# Changes to a minibinder against a Streptomyces acyl carrier protein

The target is an acyl carrier protein from Streptomyces.

Target sequence: MSDAVLAVLIDTLVTRFDTPPGSADAHTSLGETAVDSLALVELGLILEERLGTPVPEGVLHPEQTLREAAQALAALHSSGPAPVSAPPAFS

Starting binder: MDELEREVREVLRKYADATSEEAARELLEELKENLRELERRLPGSPKVAELMRAYKYALRAFRRGDDIADIADDVREILRRILEVVIEAEQ

Predicted complex (target, then binder):
């Protein structure tokens, strides 16, 4: 889950935010990617679209590593704590 | 004249009748840069925070493919609000 989200985040930074390929990894802070408060707005909207979930204000902030940001984003995909019961079977 | 005020007036003049997707994209980029500078000058300003939220909604509408003419109108209105804030701050 969060590894896939991390890949999306890095790809977005590289393709849309002028982050040189290979210059950002899981340990890079979000602020090191030349992202400021306005860029975070745009990033959140792009990630909303790519991940299919709203990205509320405050989820992303410059002090996070990209791994931490991906984990926070992955938590949004969670529809809450997983219930102990199994989901209904589908055919 | 204040440099930000001059820049915003120039953007409003240059894109006064802009209704194409490309012009709206350029308007949104100019708005982003002007808001970045305004935030730098007035960190924590509630008026700036309101304008940043308005930018978010305009950008979201643009990425959804909403009506370009309406988006351009919204962006020009935000730019006029930036002028008001800059002029008020000079006094």
């Amino acid at each position: 889950m969060s590894d896939a989200v991390l890949a999306v985040l890095i790809d977005t930074l590289v393709t849309r935010f002028d982050t040189p390929p290979g210059s950002a990894d899981a340990h890079t802070s979000l602020g090191e990617t030349a992202v400021d408060s306005l860029a975070l707005v745009e990033l959140g909207l792009i990630l909303e679209e790519r991940l299919g979930t709203p990205v509320p204000e405050g989820v992303l902030h410059p002090e996070q590593t990209l791994r931490e940001a991906a984990q926070a984003l992955a938590a949004l995909h969670s529809s809450g704590p997983a219930p102990v019961s199994a989901p209904p079977a589908f055919s | 004249m204040d440099e930000l005020e001059r820049e915003v007036r120039e953007v409003l003049r240059k894109y006064a009748d802009a209704t194409s997707e490309e012009a709206a994209r350029e308007l949104l980029e100019e708005l982003k840069e002007n808001l970045r500078e305004l935030e730098r000058r007035l960190p924590g300003s509630p008026k700036v925070a309101e304008l940043m939220r308005a930018y978010k909604y305009a950008l979201r509408a643009f990425r959804r493919g909403d009506d370009i003419a309406d988006i351009a109108d919204d962006v020009r209105e935000i730019l006029r609000r930036i002028l008001e804030v800059v002029i008020e701050a000079e006094q």

All structures and effects on binding described here are computational predictions, not measurements.

## Leucine 35 to glutamine, arginine 36 to alanine, arginine 60 to leucine

In the starting binder, Leu35 rests on target Leu38, Arg36 forms a salt bridge with target Asp36, and Arg60 meets target Leu45 and Glu48. Replacing all three has a negative predicted effect, and the model cannot place the mutant reliably. Lost charge pairing or nonpolar contact could be responsible, but the changes are not separated.

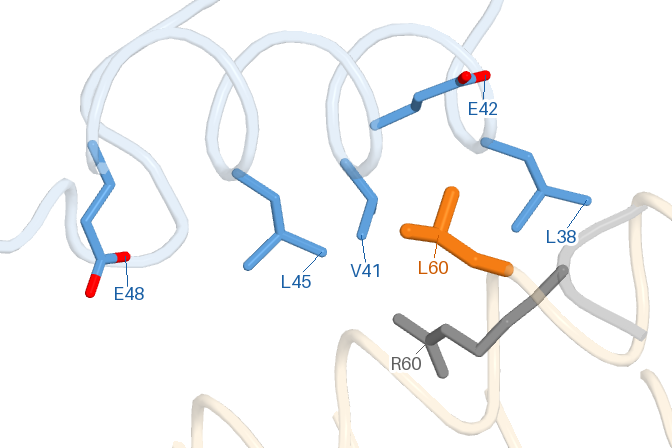
Arginine 60 to leucine near target Leu45 and Glu48, with the old side chain gray, the new one orange and target residues blue. Only one of the repeated predictions is pictured each time, with dashes for its possible hydrogen bonds; the description keeps to bonds found in a majority of the models.

## Valine 8 to isoleucine, tyrosine 15 to valine, isoleucine 82 to alanine

None of these binder residues, in helices 1 and 4, touches the target consistently. The mutant is a poorer predicted binder than the starting design, with an uncertain binding mode. Contacts do not explain this, though the binder's own packing may be disturbed.

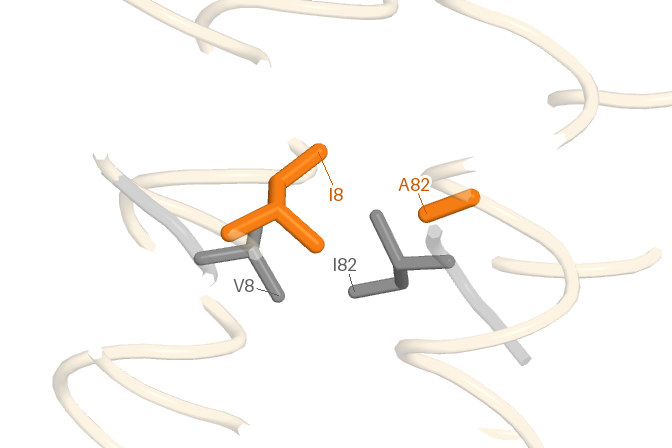
Valine 8 to isoleucine and isoleucine 82 to alanine, with no target residue close enough to draw.

## Lysine 56 to arginine

Lys56, in binder helix 3, lies against target Val41 and Leu45. Arginine here is predicted to be strongly beneficial, and this mutant becomes the current lead. Arg56 keeps both contacts and adds a hydrogen bond to the backbone of target Val55. Its longer side chain probably lets it cover the nonpolar patch while its guanidinium group reaches the loop beyond.

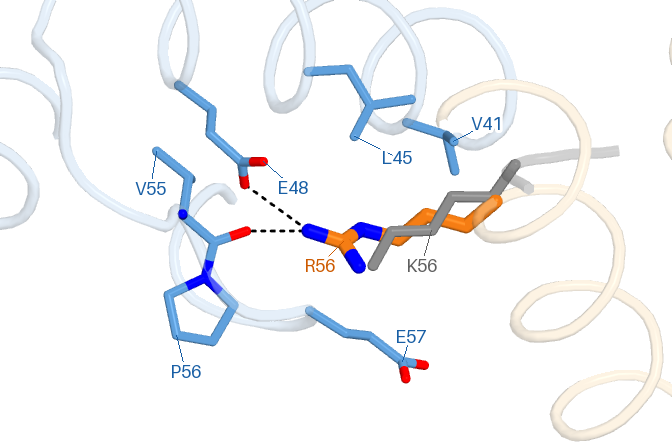
Lysine 56 to arginine beside target Val41, Leu45 and Val55.

## Isoleucine 78 to threonine

Ile78, in binder helix 4, has no persistent target contact. The change is predicted to be neutral and is not kept. Thr78 also stays clear of the target, which may explain why a smaller, polar residue is tolerated.

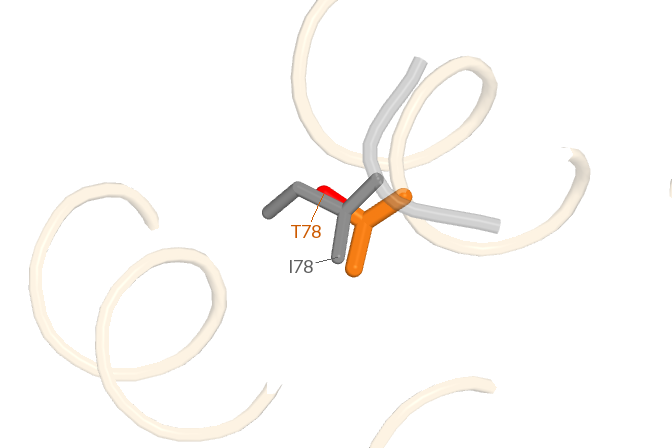
Isoleucine 78 to threonine, with no target residue within drawing range.

## Glutamate 39 to glutamine, arginine 56 to glutamate, arginine 63 to glycine

Binder Glu39 hydrogen-bonds to target Ser37, and Arg56 spans target Val41, Leu45 and Val55. Binder Arg63 touches target Leu45 and Ile46 and pairs with Glu49, close to the like charge of Arg16. Together the changes have a strongly negative predicted effect, leaving no dependable model of the complex. Losing two arginines beside an acidic target helix is a plausible cause, and glycine may also loosen the binder's helix.

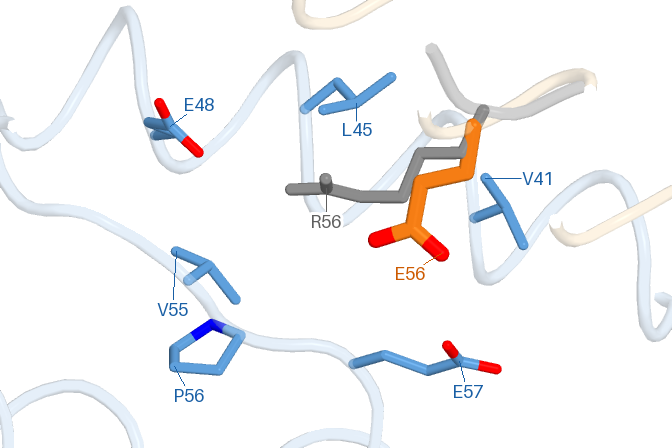
Arginine 56 to glutamate near target Val41, Leu45, Glu48 and Val55.

## Leucine 59 to arginine

Leu59, in binder helix 3, sits against target Glu42 and Leu45. With arginine, the mutant is a much poorer predicted binder than the current lead. Arg59 still touches Leu45 and forms a salt bridge with Glu42, but binder Leu35 loses target Leu38. The long, charged side chain may shift the interface at a cost the salt bridge cannot repay.

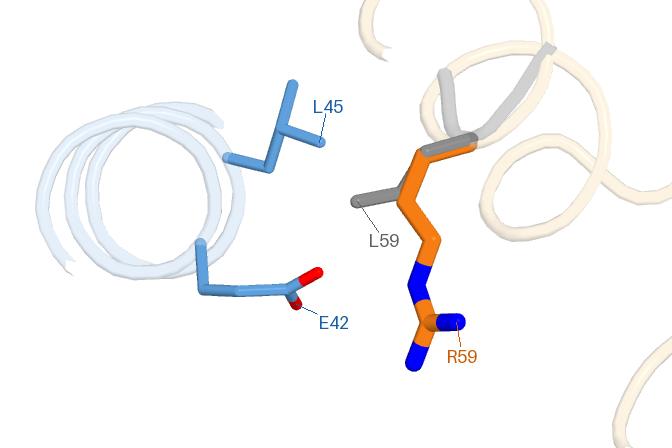
Leucine 59 to arginine beside target Glu42 and Leu45, with the old binder superimposed on the new pose.

## Arginine 56 to glutamine

Binder Arg56 covers target Val41 and Leu45 and bonds to the Val55 backbone. Glutamine is predicted to be strongly deleterious, and the mutant's position on the target becomes uncertain. Glutamine can donate hydrogen bonds but is shorter and uncharged, so reach, positive charge or both appear to matter.

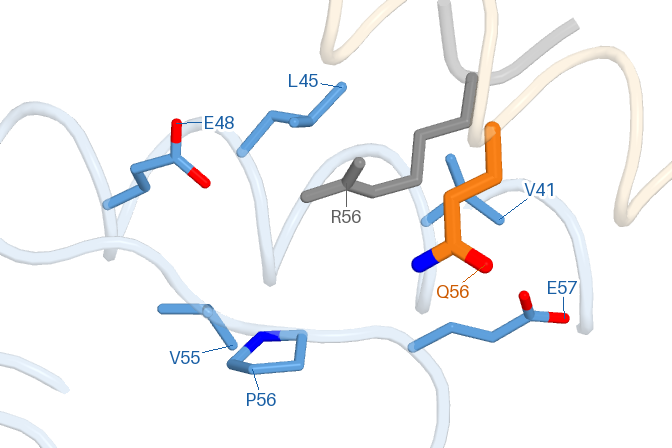
Arginine 56 to glutamine near target Val41, Leu45 and Val55.

## Leucine 35 to glutamine

This mutant changes only Leu35, which meets target Leu38 from binder helix 2. The predicted effect is strongly negative, and no reliable arrangement emerges. A polar amide is probably a poor partner for Leu38. This change may also have contributed to the first mutant's outcome.

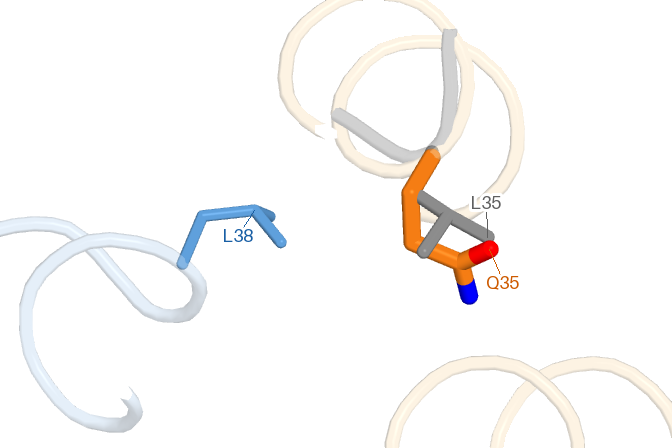
Leucine 35 to glutamine beside target Leu38, with the mutant superimposed on the earlier design's pose.

## Arginine 56 to asparagine, arginine 60 to tyrosine, arginine 63 to alanine

All three binder arginines touch target Leu45. Arg56 also bonds to the target's Val55 backbone, while Arg60 and Arg63 pair with target Glu48 and Glu49. The combination is predicted to be highly deleterious, and the model finds no convincing placement. Removing so much positive charge probably spoils the match with the target, though individual contributions are unknown.

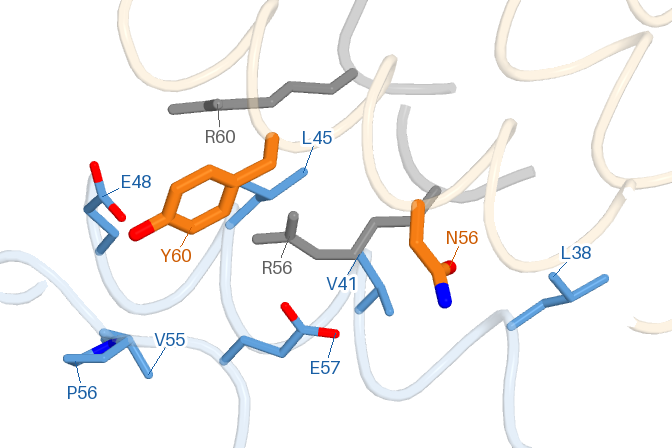
Arginine 56 to asparagine and arginine 60 to tyrosine near target Leu45, Glu48 and Val55.

## Lysine 32 to leucine

In the current lead, Lys32 of binder helix 2 leans on target Leu38. Leucine gives a far poorer predicted binder with no well-defined docking position. Nonpolar contact alone seems insufficient. Lysine pairs with target Glu42 in the starting design, so its charge may be useful here too.

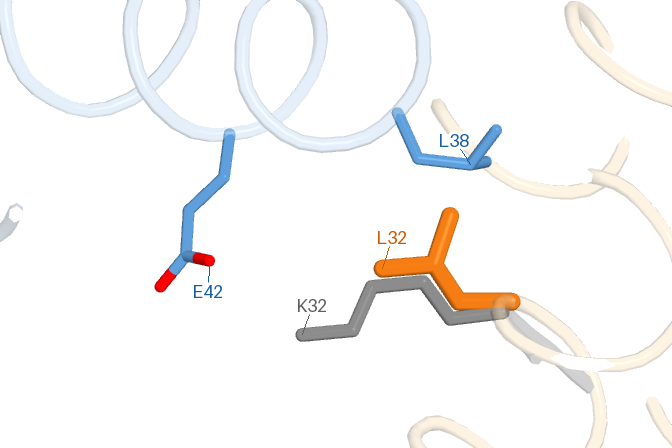
Lysine 32 to leucine near target Leu38 and Glu42, with the mutant overlaid on the earlier design's pose.

## Methionine 52 to isoleucine, alanine 54 to histidine, arginine 81 to glutamate

Met52, in binder helix 3, touches target Ser37 and Leu38, whereas binder Ala54 and Arg81 make no lasting target contact. The predicted effect is positive, and the current lead now carries all three changes alongside Arg56.

Ile52 keeps only the Leu38 contact. His54 lies against target Pro88, Ala89 and Phe90 and hydrogen-bonds to the Pro88 backbone, while Glu81 meets Phe90. Elsewhere, binder Glu50 bonds to target Ser91 and its backbone, and binder Arg36 settles against target Asp36. Engaging the target's C-terminal tail probably explains the gain, but no single change can be credited.

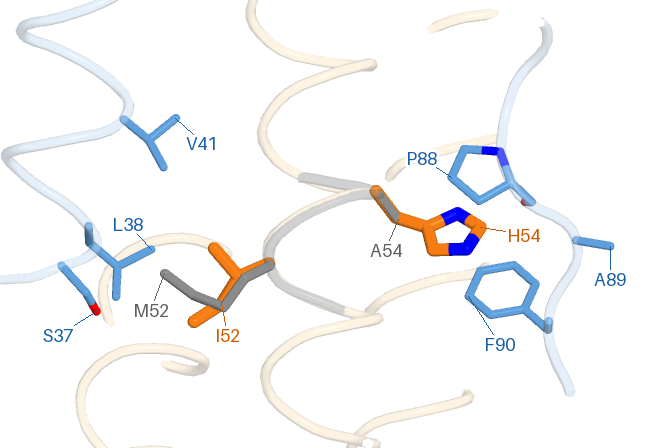
Methionine 52 to isoleucine and alanine 54 to histidine near target Leu38, Pro88 and Phe90, with the old binder overlaid on the new pose.

## Arginine 63 to tyrosine

Binder Arg63 now touches target Leu45 and forms a salt bridge with Glu49, still near Arg16. Tyrosine is predicted to be deleterious. Tyr63 retains only Leu45, while binder Arg60 gains target Val84 and binder Arg36 loses target Leu38. The salt bridge apparently outweighs any repulsion from Arg16.

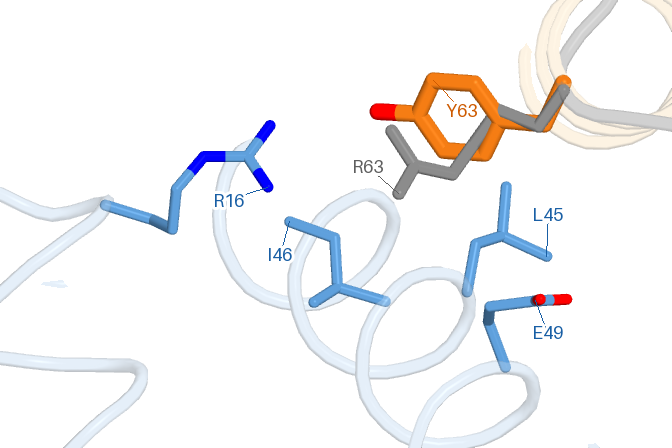
Arginine 63 to tyrosine among target Arg16, Leu45, Ile46 and Glu49.

## Lysine 32 to glutamate, glutamate 50 to arginine, glutamate 77 to histidine

Binder Lys32 touches target Leu38 and now pairs with Glu42, while binder Glu50 and Glu77 meet target Ser91 and Phe90, respectively. The predicted effect is strongly negative, and the complex cannot be modelled with confidence. Glu32 could repel Glu42, but disruption at the tail is also possible.

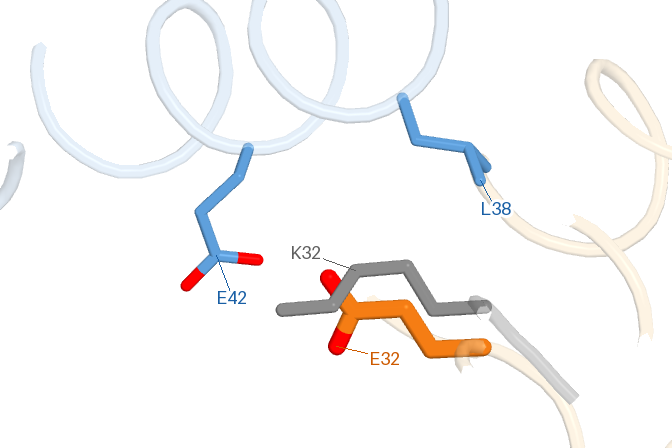
Lysine 32 to glutamate near target Leu38 and Glu42.

## Glutamate 50 to glutamine, tyrosine 57 to aspartate, leucine 59 to tyrosine

Along binder helix 3, Glu50 bonds to target Ser91, Tyr57 rests on target Pro87, and Leu59 meets target Glu42 and Leu45. This mutant is a much poorer predicted binder. Tyr59 keeps the leucine's partners, but Gln50 and Asp57 have no stable target contact. Binder Leu51 also loses target Phe90, and His54 loses target Pro88. A loosened tail is a likely cause, although bulk at position 59 may contribute.

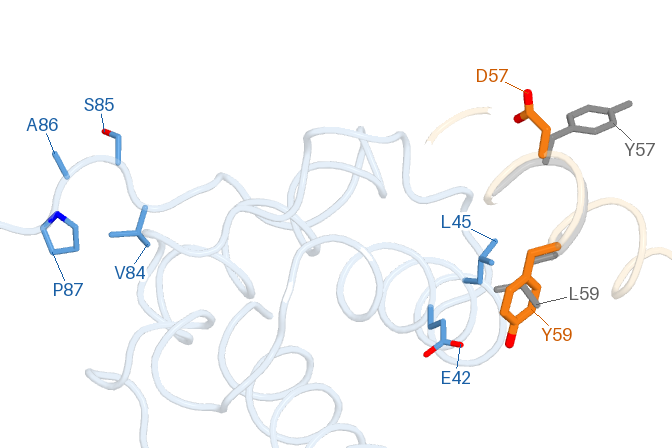
Leucine 59 to tyrosine and tyrosine 57 to aspartate near target Glu42, Leu45 and Pro87.

## Isoleucine 78 to threonine

In the current lead, binder Ile78 now touches target Phe90. Threonine is again predicted to be neutral and is not adopted. Thr78 only grazes the ring, suggesting that this contact is dispensable, perhaps because other binder residues surround Phe90.

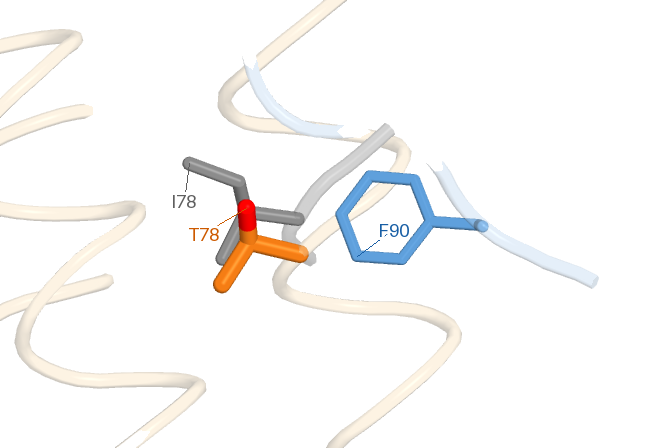
Isoleucine 78 to threonine beside target Phe90.

## Arginine 36 to histidine

Arg36, in binder helix 2, lies against target Asp36 and Leu38 and forms a salt bridge with the aspartate. The predicted effect of histidine is negative. His36 keeps Leu38 and hydrogen-bonds to Asp36, while binder Lys32 no longer lies against target Glu42. A largely uncharged histidine probably cannot replace the charge pair.

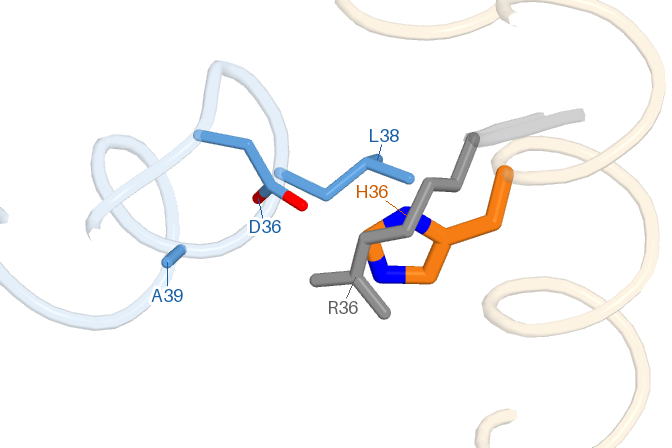
Arginine 36 to histidine near target Asp36, Leu38 and Ala39.

## Glutamate 10 to arginine

Glu10, in binder helix 1, does not engage the target. Reversing its charge is predicted to be neutral, so the current lead stands. Arg10 gains no partner, and although binder Arg36 lies less closely against target Asp36, this seems to matter little.

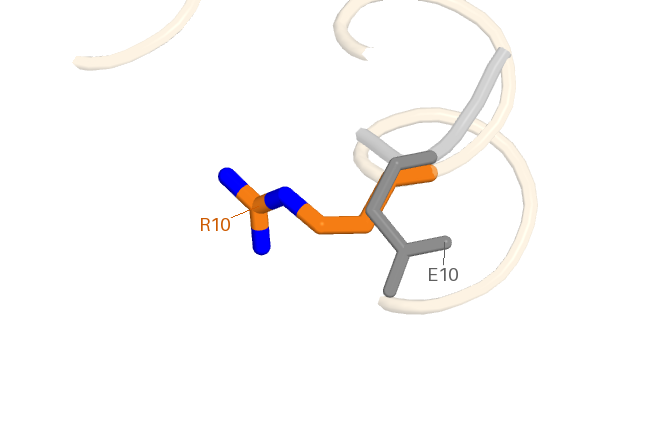
Glutamate 10 to arginine, with no target residue near enough to show.

## Aspartate 73 to glutamate

Asp73, in binder helix 4, has no regular target partner. Lengthening it has essentially no predicted effect, and the change is left out. Glu73 keeps the charge and stays off the interface. Binder Arg36 again eases away from target Asp36 without evident cost.

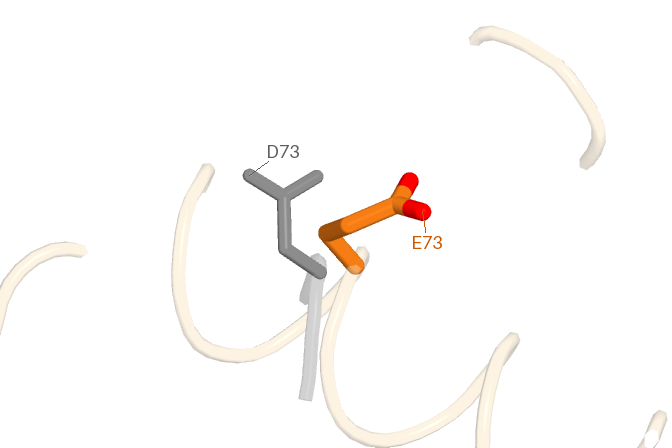
Aspartate 73 to glutamate, with no target residue close enough to appear.

## Valine 11 to serine

Val11, in binder helix 1, makes no sustained contact with the target. The mutant is about as good a predicted binder as the current lead, which is retained. Ser11 also lacks a target partner, consistent with a position that contributes little to the interface.

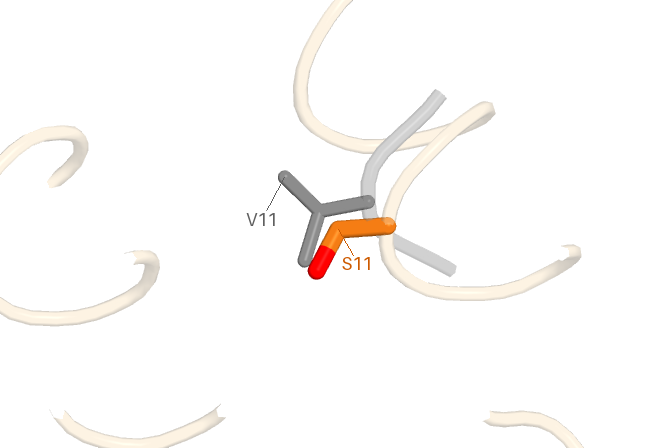
Valine 11 to serine, with no target residue in drawing range.

## The final design

The best design combines lysine 56 to arginine, methionine 52 to isoleucine, alanine 54 to histidine and arginine 81 to glutamate. It is a far better predicted binder than the starting design, and its interface is modelled with confidence.

Final binder: MDELEREVREVLRKYADATSEEAARELLEELKENLRELERRLPGSPKVAELIRHYRYALRAFRRGDDIADIADDVREILREILEVVIEAEQ

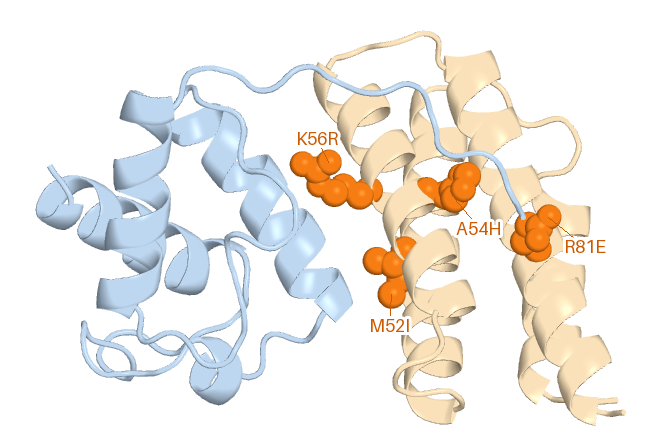
The whole final complex, with the target pale blue, the binder pale orange and side chains that differ from the start as orange spheres.

## What the target wants from a binder

The predictions favor nonpolar contact with target Leu38, Val41 and Leu45, supplied by binder helices 2 and 3. Leucine suits binder positions 35 and 59, while Ile52 and Tyr55 also cover this patch. Arginine is the best residue tried at binder position 56, probably because it spans the patch and reaches the target's Val55 backbone.

Around the patch, the predictions favor long, positive side chains. Binder Lys32, Arg36, Arg60 and Arg63 pair with target Glu42, Asp36, Glu48 and Glu49, respectively. Single changes support the choices at 32, 36 and 63, whereas Arg60 is changed only in combination.

The target's tail, from Pro87 to Ser91, offers a further modelled surface. It meets the rings of binder His54 and Tyr57, the hydrogen bonds of Glu50, and Leu51, Glu77 and Glu81 around target Phe90. The evidence for these residues is less direct, and such a tail may be flexible in solution.

The predictions argue against making binder position 35 polar, placing arginine at 59, shortening the side chain at 56, or removing the positive charges that face the target's acidic residues. The changes tried at binder positions 10, 11, 73 and 78 make little predicted difference, but the combined changes at 8, 15 and 82 suggest that residues outside the interface can still matter.